The target is a PH domain-containing protein from Nocardioides, possibly a single domain of it.

Target sequence: MSRHPMPHGNPLLRALFAMLLLWPRVEVTASSLVVALGWSFRATVPRASIAAVAAVPWRRLSIGAHGWRGRWLVNTASGPLVRITVEPAAEGRVLGVPVRLRELTLSIEDVDAFLTDLR

Starting minibinder sequence: DDERELERIAKATAKLIKKPLSKISGLSKKEKKRIEEEAAAALFQQFFPGIDEENPKLKKLFLRTVKKALN

The predicted pose of the binder on its target:
């Protein structure tokens, strides 16, 4: 199991996440990719379902968990992004509610380490 | 389907709003309703930024579902 830190923004943003209990977590195990943002978003994606993983260009994107129609973003700060294509769709949870996951984009501090770990 | 998923999240959103608001005394009915409406709109924009531009009915469905669940 490997942890992959998500970036922290400025100190005020980090403190806000802590006060709201929005603990970011990205872990790669032998069988799965685990992503959480506290109570707002959770997913466990089987490695067998990871069809593609790619670094994507940095873009100004909203902070937090956002998505629609199976395309979800979990973003903690400006910085490098990784797009994960999931096939067949996995189950995520938004506010505890099951959602389909076909694509997951994450902010990751060290994209190269993350991509290597999923190879 | 996508609309059912949105409705379920709207119901979960209503629970997220109702619990802390029930602990605040001294709010008028008008003030409570305003806070609920503002919170629902903010949470919609948090989880679903831009989907109302694609289909305006989705924001309306979400907000109506939250309002109904708060009653």
């Amino acid at each position: 199991m490997s942890r992959h830190p998500m970036p922290h923004g400025n100190p005020l943003l980090r403190a806000l996440f802590a006060m709201l209990l929005l603990w970011p977590r990205v872990e790669v195990t032998a069988s799965s990719l685990v992503v959480a943002l506290g109570w707002s978003f959770r997913a466990t994606v089987p490695r067998a379902s990871i069809a593609a993983v790619a670094a994507v260009p940095w873009r100004r994107l909203s902070i937090g968990a956002h998505g629609w129609r199976g395309r979800w973003l979990v973003n903690t700060a400006s910085g490098p992004l990784v797009r994960i294509t999931v096939e067949p769709a996995a189950e995520g949870r938004v506010l505890g509610v099951p959602v389909r996951l076909r694509e997951l984009t994450l902010s990751i501090e060290d994209v190269d380490a993350f991509l290597t770990d999923l190879r | 389907d996508d609309e059912r998923e949105l409705e379920r999240i709207a119901k979960a959103t209503a629970k997220l709003i109702k619990k802390p608001l029930s602990k605040i005394s001294g709010l008028s009915k008008k003030e409570k309703k305003r806070i609920e409406e503002e919170a629902a709109a903010a949470l919609f924009q948090q989880f679903f930024p831009g989907i109302d531009e694609e289909n305006p009915k989705l924001k309306k469905l979400f907000l109506r579902t939250v309002k109904k669940a708060l009653n």

All structures and outcomes here are computed, so each verdict reflects a prediction and not a laboratory measurement.

The first mutant carries R8->N, in helix 1 of the binder, and ranks better than the starting design. Arginine and asparagine both rest against target V97, so the contacts do not explain the gain. This mutant becomes the template, the best design so far, on which further substitutions are made and against which they are judged.

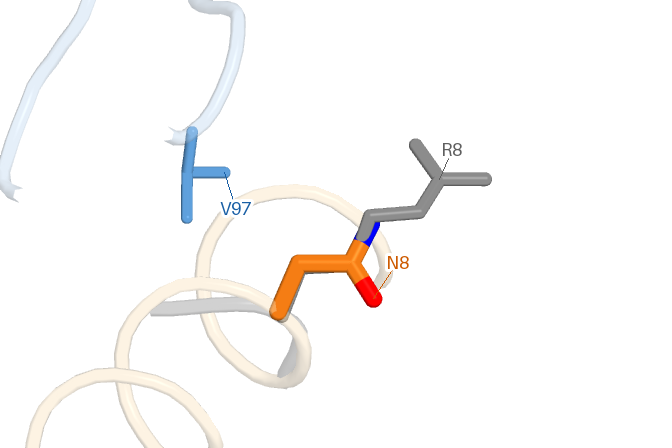
R8->N beside target V97, with the old side chain in gray, the new one in orange and target residues in blue. Each close-up shows one of several predicted models, with close polar atoms joined by dashes; the text follows the consensus of the predictions, so the two can differ.

Next, I51->F in a binder loop is paired with L58->F in helix 3, and the mutant ranks far worse. Both original side chains lie against target W68, whereas the mutant cannot be placed on the target with confidence. Two rigid rings may crowd the tryptophan, though neither substitution can be blamed separately.

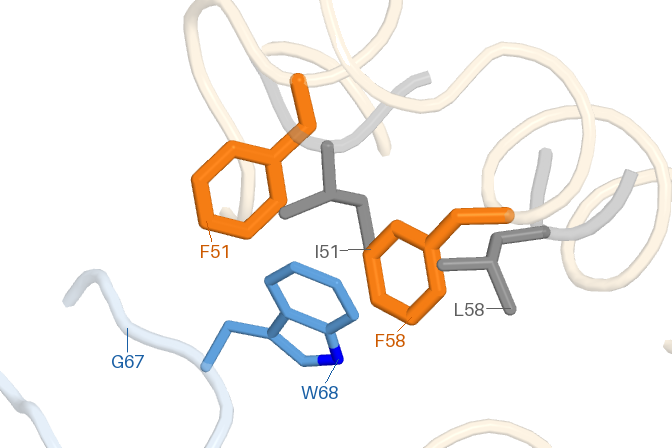
I51->F and L58->F with target G67 and W68.

F48->L, in the same loop, is predicted to diminish binding sharply. The phenylalanine contacts target W68 and W72, and with leucine no reliable complex emerges. Leucine is also hydrophobic, which suggests that these tryptophans call for the broad, flat face of an aromatic ring.

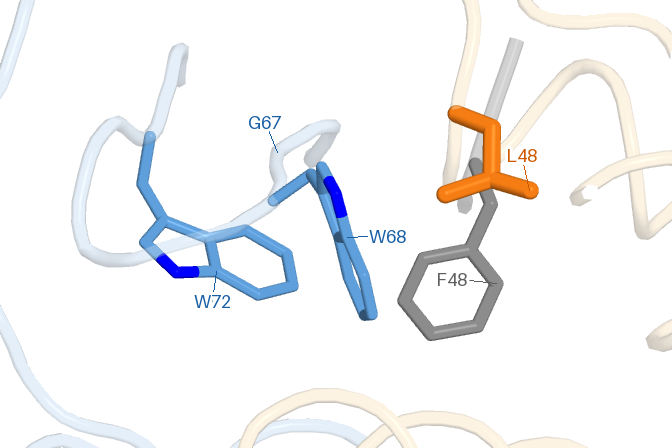
F48->L with target G67, W68 and W72.

With A12->L in helix 1, the design ranks far worse. Alanine touches target L95, and leucine reaches target V97 as well. Other contacts appear too, but binder F47 loses target S40. The larger side chain may shift a close-fitting helix, so added contacts need not mean a better fit.

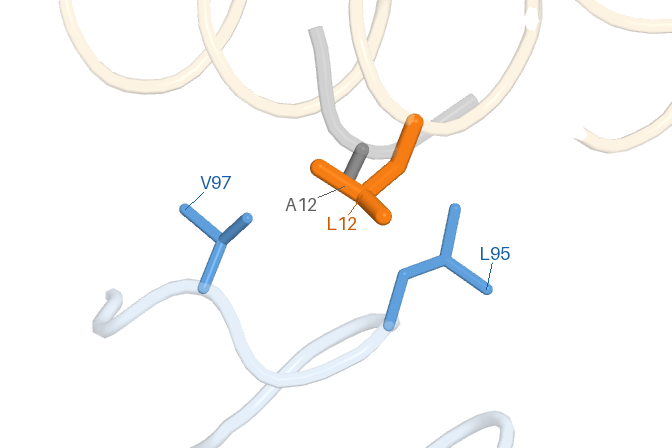
A12->L beside target L95 and V97.

F47->Y, in helix 2, ranks worse. Phenylalanine sits against target S40, V94 and L95, while its backbone hydrogen-bonds to that of target G67. Tyrosine keeps most of this, adds target A65 and hydrogen-bonds to S40. That new bond may not repay the cost of taking a hydroxyl out of water.

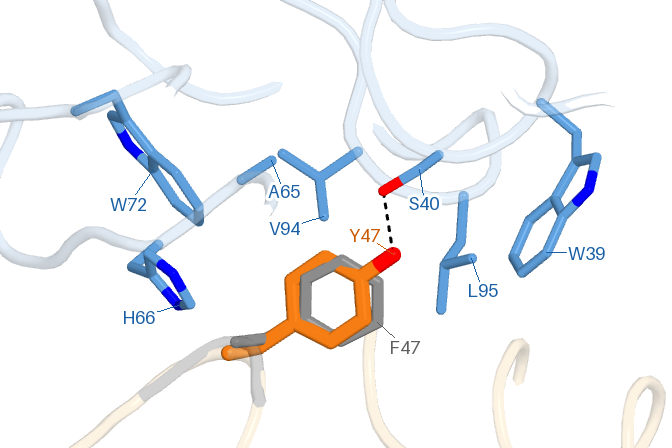
F47->Y among target residues including S40, A65, V94 and L95.

The helix 1 substitution I9->W greatly diminishes predicted binding. Isoleucine nestles against target V94 and V97, and the tryptophan mutant has no dependable bound arrangement. The indole is probably too bulky for the space between the helix and these valines.

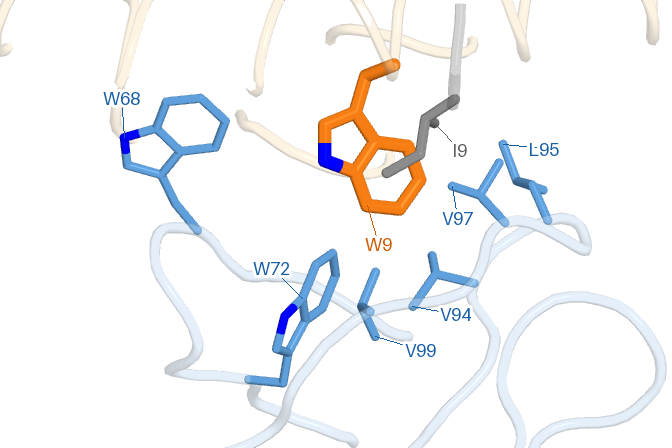
I9->W with nearby target residues, including V94, V97 and V99.

A mutant combining D2->W in helix 1 with P49->N in the loop after helix 2 ranks far worse. Tryptophan still meets target W68 and R69 and adds G70 and R100, but the aspartate's salt bridge to R69 is gone. Asparagine only grazes target S62 and H66, where proline lay against H66. The lost charge, the lost proline rigidity or both could be responsible.

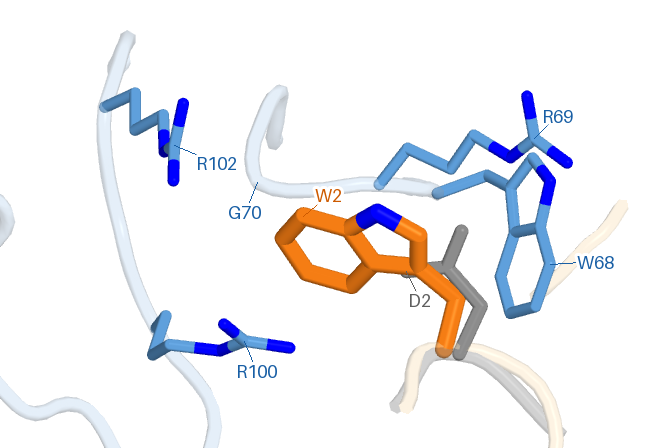
D2->W with target W68, R69, G70, R100 and R102.

F47->L is predicted to diminish binding. The backbone hydrogen bond to target G67 survives, but the side-chain contacts with target S40, V94 and L95 disappear. Leucine seems able to hold the main chain in place without filling the space that the ring occupies.

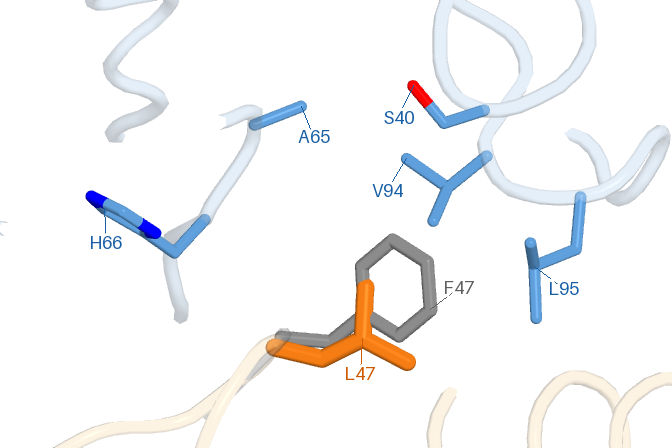
F47->L with target S40, A65, H66, V94 and L95.

On its own, D2->I ranks far worse. Aspartate lies against target W68 and pairs with the positive charge of target R69, while the isoleucine mutant's position on the target is uncertain. Both replacements tried here remove the negative charge, which points to the salt bridge as an important anchor.

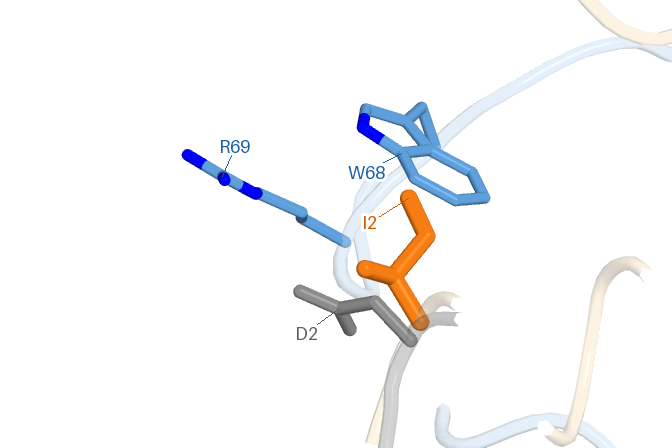
D2->I, overlaid on the template's pose, near target W68 and R69.

For F47->S, the prediction is greatly diminished binding. The ring that met target S40, V94 and L95 gives way to a small polar group, and no convincing complex forms. Serine probably costs more than leucine because it offers almost no hydrophobic surface.

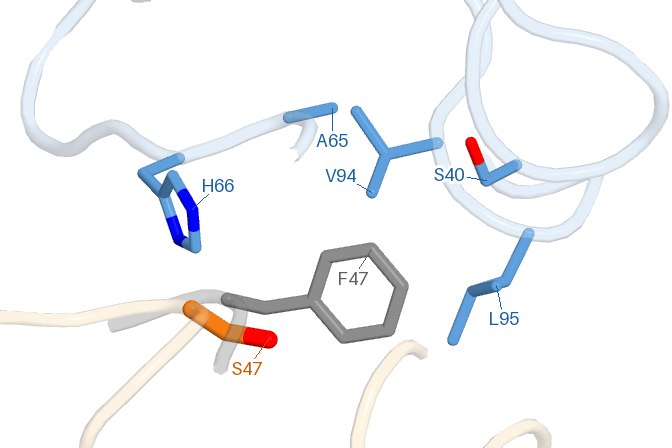
F47->S with target S40, A65, H66, V94 and L95.

T13->S, in helix 1, ranks better. Both residues only brush target L95, but binder Q46 gains a hydrogen bond to the backbone of target A65. Dropping a methyl group may let the binder settle a little differently. Binder S13 joins N8 in the template.

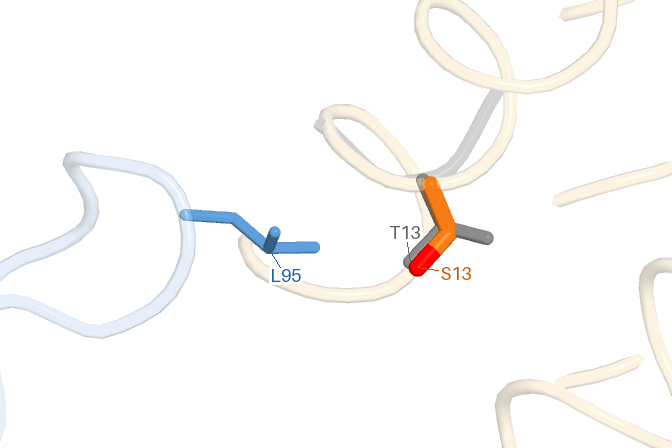
T13->S beside target L95.

At the same position, S13->L ranks far worse than the new template. Leucine makes fuller contact with target L95, but binder Q46 loses its bond to target A65, and binder F47 and F48 part from target S40 and W72, respectively. As at binder position 12, bulk facing L95 appears to disturb the neighboring interface.

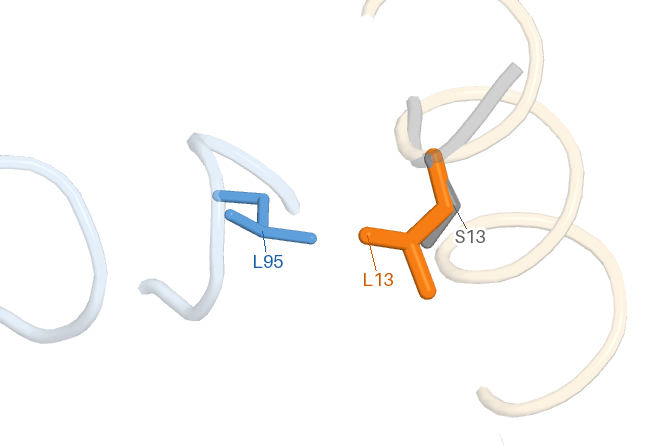
S13->L beside target L95.

The loop substitution E54->S leaves the ranking about the same. Neither residue has a lasting contact with the target, and although binder F48 loses touch with target W72, that loss evidently matters little here. The template keeps E54.

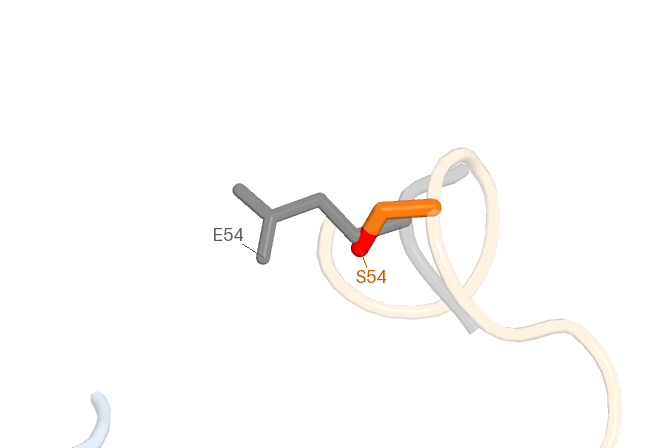
E54->S, with no target residue near enough to show.

K23->S, in helix 1, makes no appreciable difference to predicted binding. Neither lysine nor serine engages the target consistently, which probably explains why the charge is dispensable. The substitution is not carried forward.

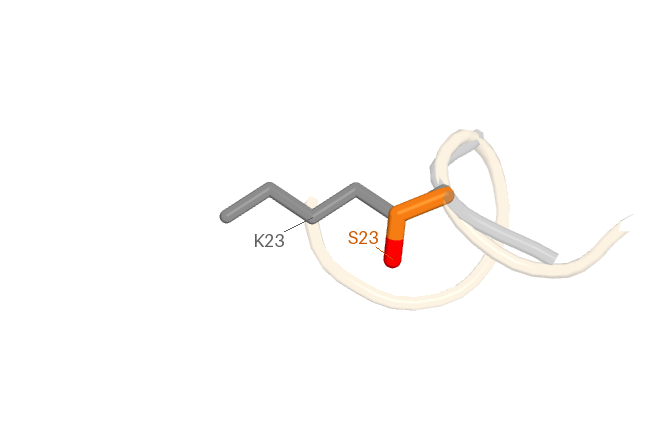
K23->S, with no target residue within drawing range.

Made on the template that now carries S13, F47->L again ranks worse. Leucine retains the backbone bond to target G67 but gives up target S40, V94 and L95, and the bond from binder Q46 to target A65 also goes. The improvement at position 13 does not seem to relax the preference for a ring.

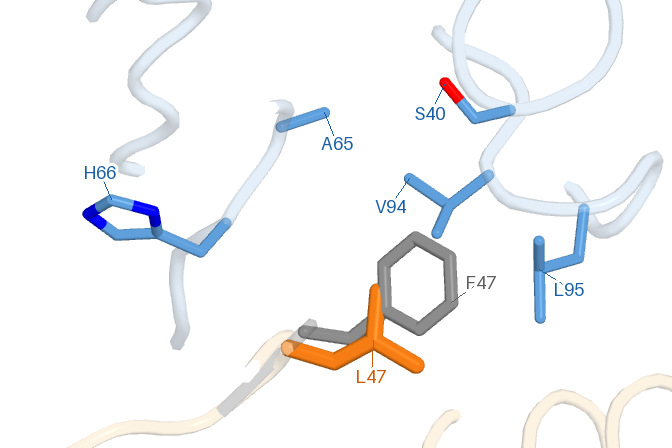
F47->L amid target S40, A65, H66, V94 and L95.

I9->W is also repeated on this template, and it ranks far worse. In place of isoleucine's fit against target V94 and V97, there is once more no trustworthy placement of the binder. The same result in two backgrounds supports the idea of a size limit.

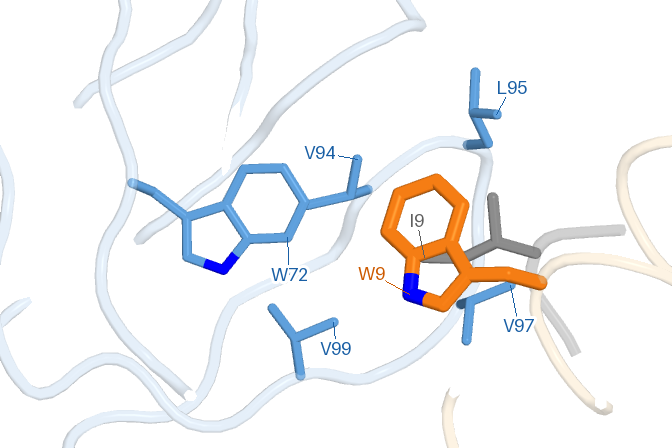
I9->W with target W72, V94, L95, V97 and V99.

Together, P20->V in helix 1 and K60->D in helix 3 are predicted to boost binding. Proline has no stable target contact, whereas valine meets target L12. Binder I24 and I35 also close on that leucine, and binder L16 reaches the target's own L16. Position 60 has no regular partner on the target before or after. Valine restores the backbone NH that proline lacks and may help assemble a hydrophobic cluster on the target helix, but neither substitution is tested alone. Both enter the template.

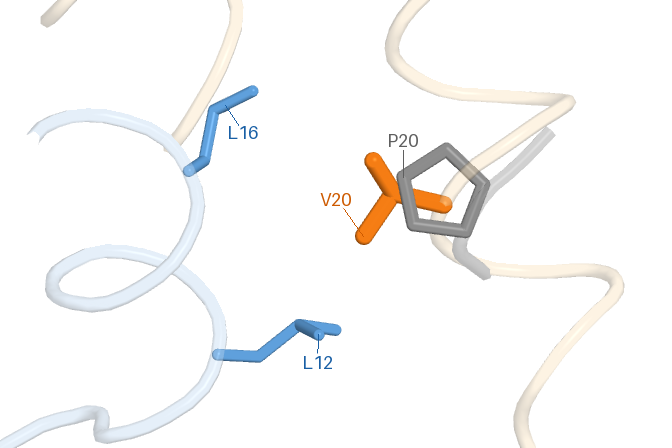
P20->V near target L12 and L16, with the old binder overlaid on the new pose.

Against this template, F47->I ranks worse. Isoleucine preserves the backbone bond to target G67 and touches target W72 and L95, but misses S40 and V94. Farther away, binder I24 and I35 lose target L12, and binder L16 loses target L16. A branched side chain in the ring's place may alter how the whole binder sits.

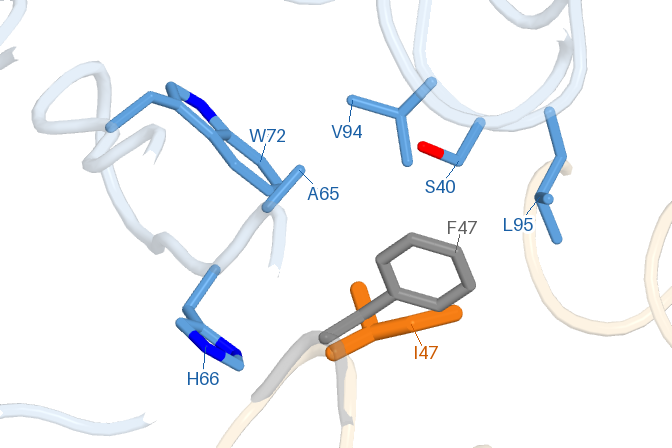
F47->I among target residues including S40, W72, V94 and L95.

Combining I35->F in helix 2 with N55->E in a loop leaves predicted binding essentially unchanged. Phenylalanine keeps the contact with target L12 and adds target L13. Glutamate forms a salt bridge with target R69, where asparagine had no persistent partner. These contacts do not explain the lack of gain, and neither substitution is kept.

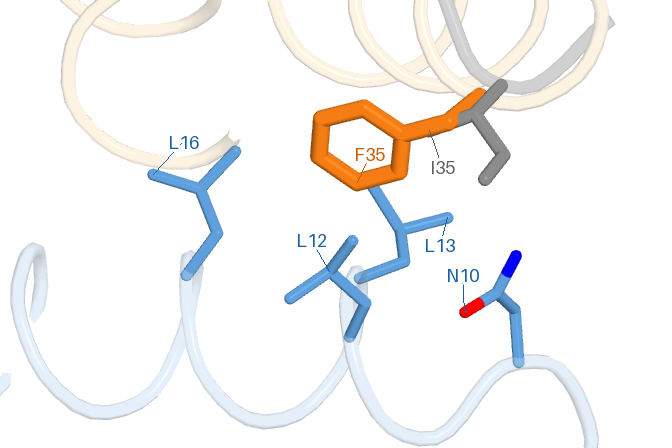
I35->F with target N10, L12, L13 and L16.

The best design overall carries R8->N, T13->S, P20->V and K60->D. It ranks far better than the start, and its interface is predicted with confidence.

Final sequence: DDERELENIAKASAKLIKKVLSKISGLSKKEKKRIEEEAAAALFQQFFPGIDEENPKLKDLFLRTVKKALN

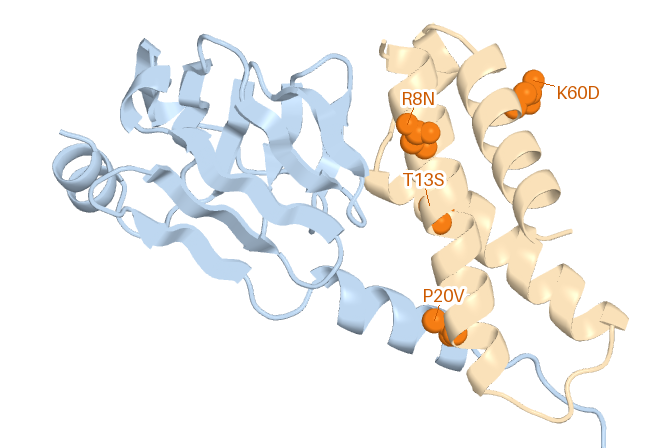
The final complex, with the target in pale blue, the binder in pale orange and side chains that differ from the start as orange spheres.

The predictions favor a binder built around two phenylalanines. Binder F47 fits against target S40, V94 and L95 and pairs its backbone with target G67, and tyrosine, leucine, isoleucine and especially serine all rank worse there. Binder F48 meets target W68 and W72, where leucine is a poor substitute. Target W68 is also flanked by the binder's aliphatic L6, I51 and L58, and making the latter two aromatic together is disfavored. Nearby, binder Q46 hydrogen-bonds to the target backbone, and an acidic residue at binder position 2 appears to be wanted opposite target R69.

Along helix 1, the predictions favor modest size: asparagine at 8, isoleucine at 9, alanine at 12 and serine at 13, beside target V94, L95 and V97. The best design also covers the target helix with hydrophobic side chains, with binder V20, I24 and I35 around target L12 and the untested binder A42 and L43 against target F17. The changes to avoid, by these predictions, are added bulk at binder positions 9, 12 and 13, replacement of either phenylalanine, and a hydrophobic residue in place of D2.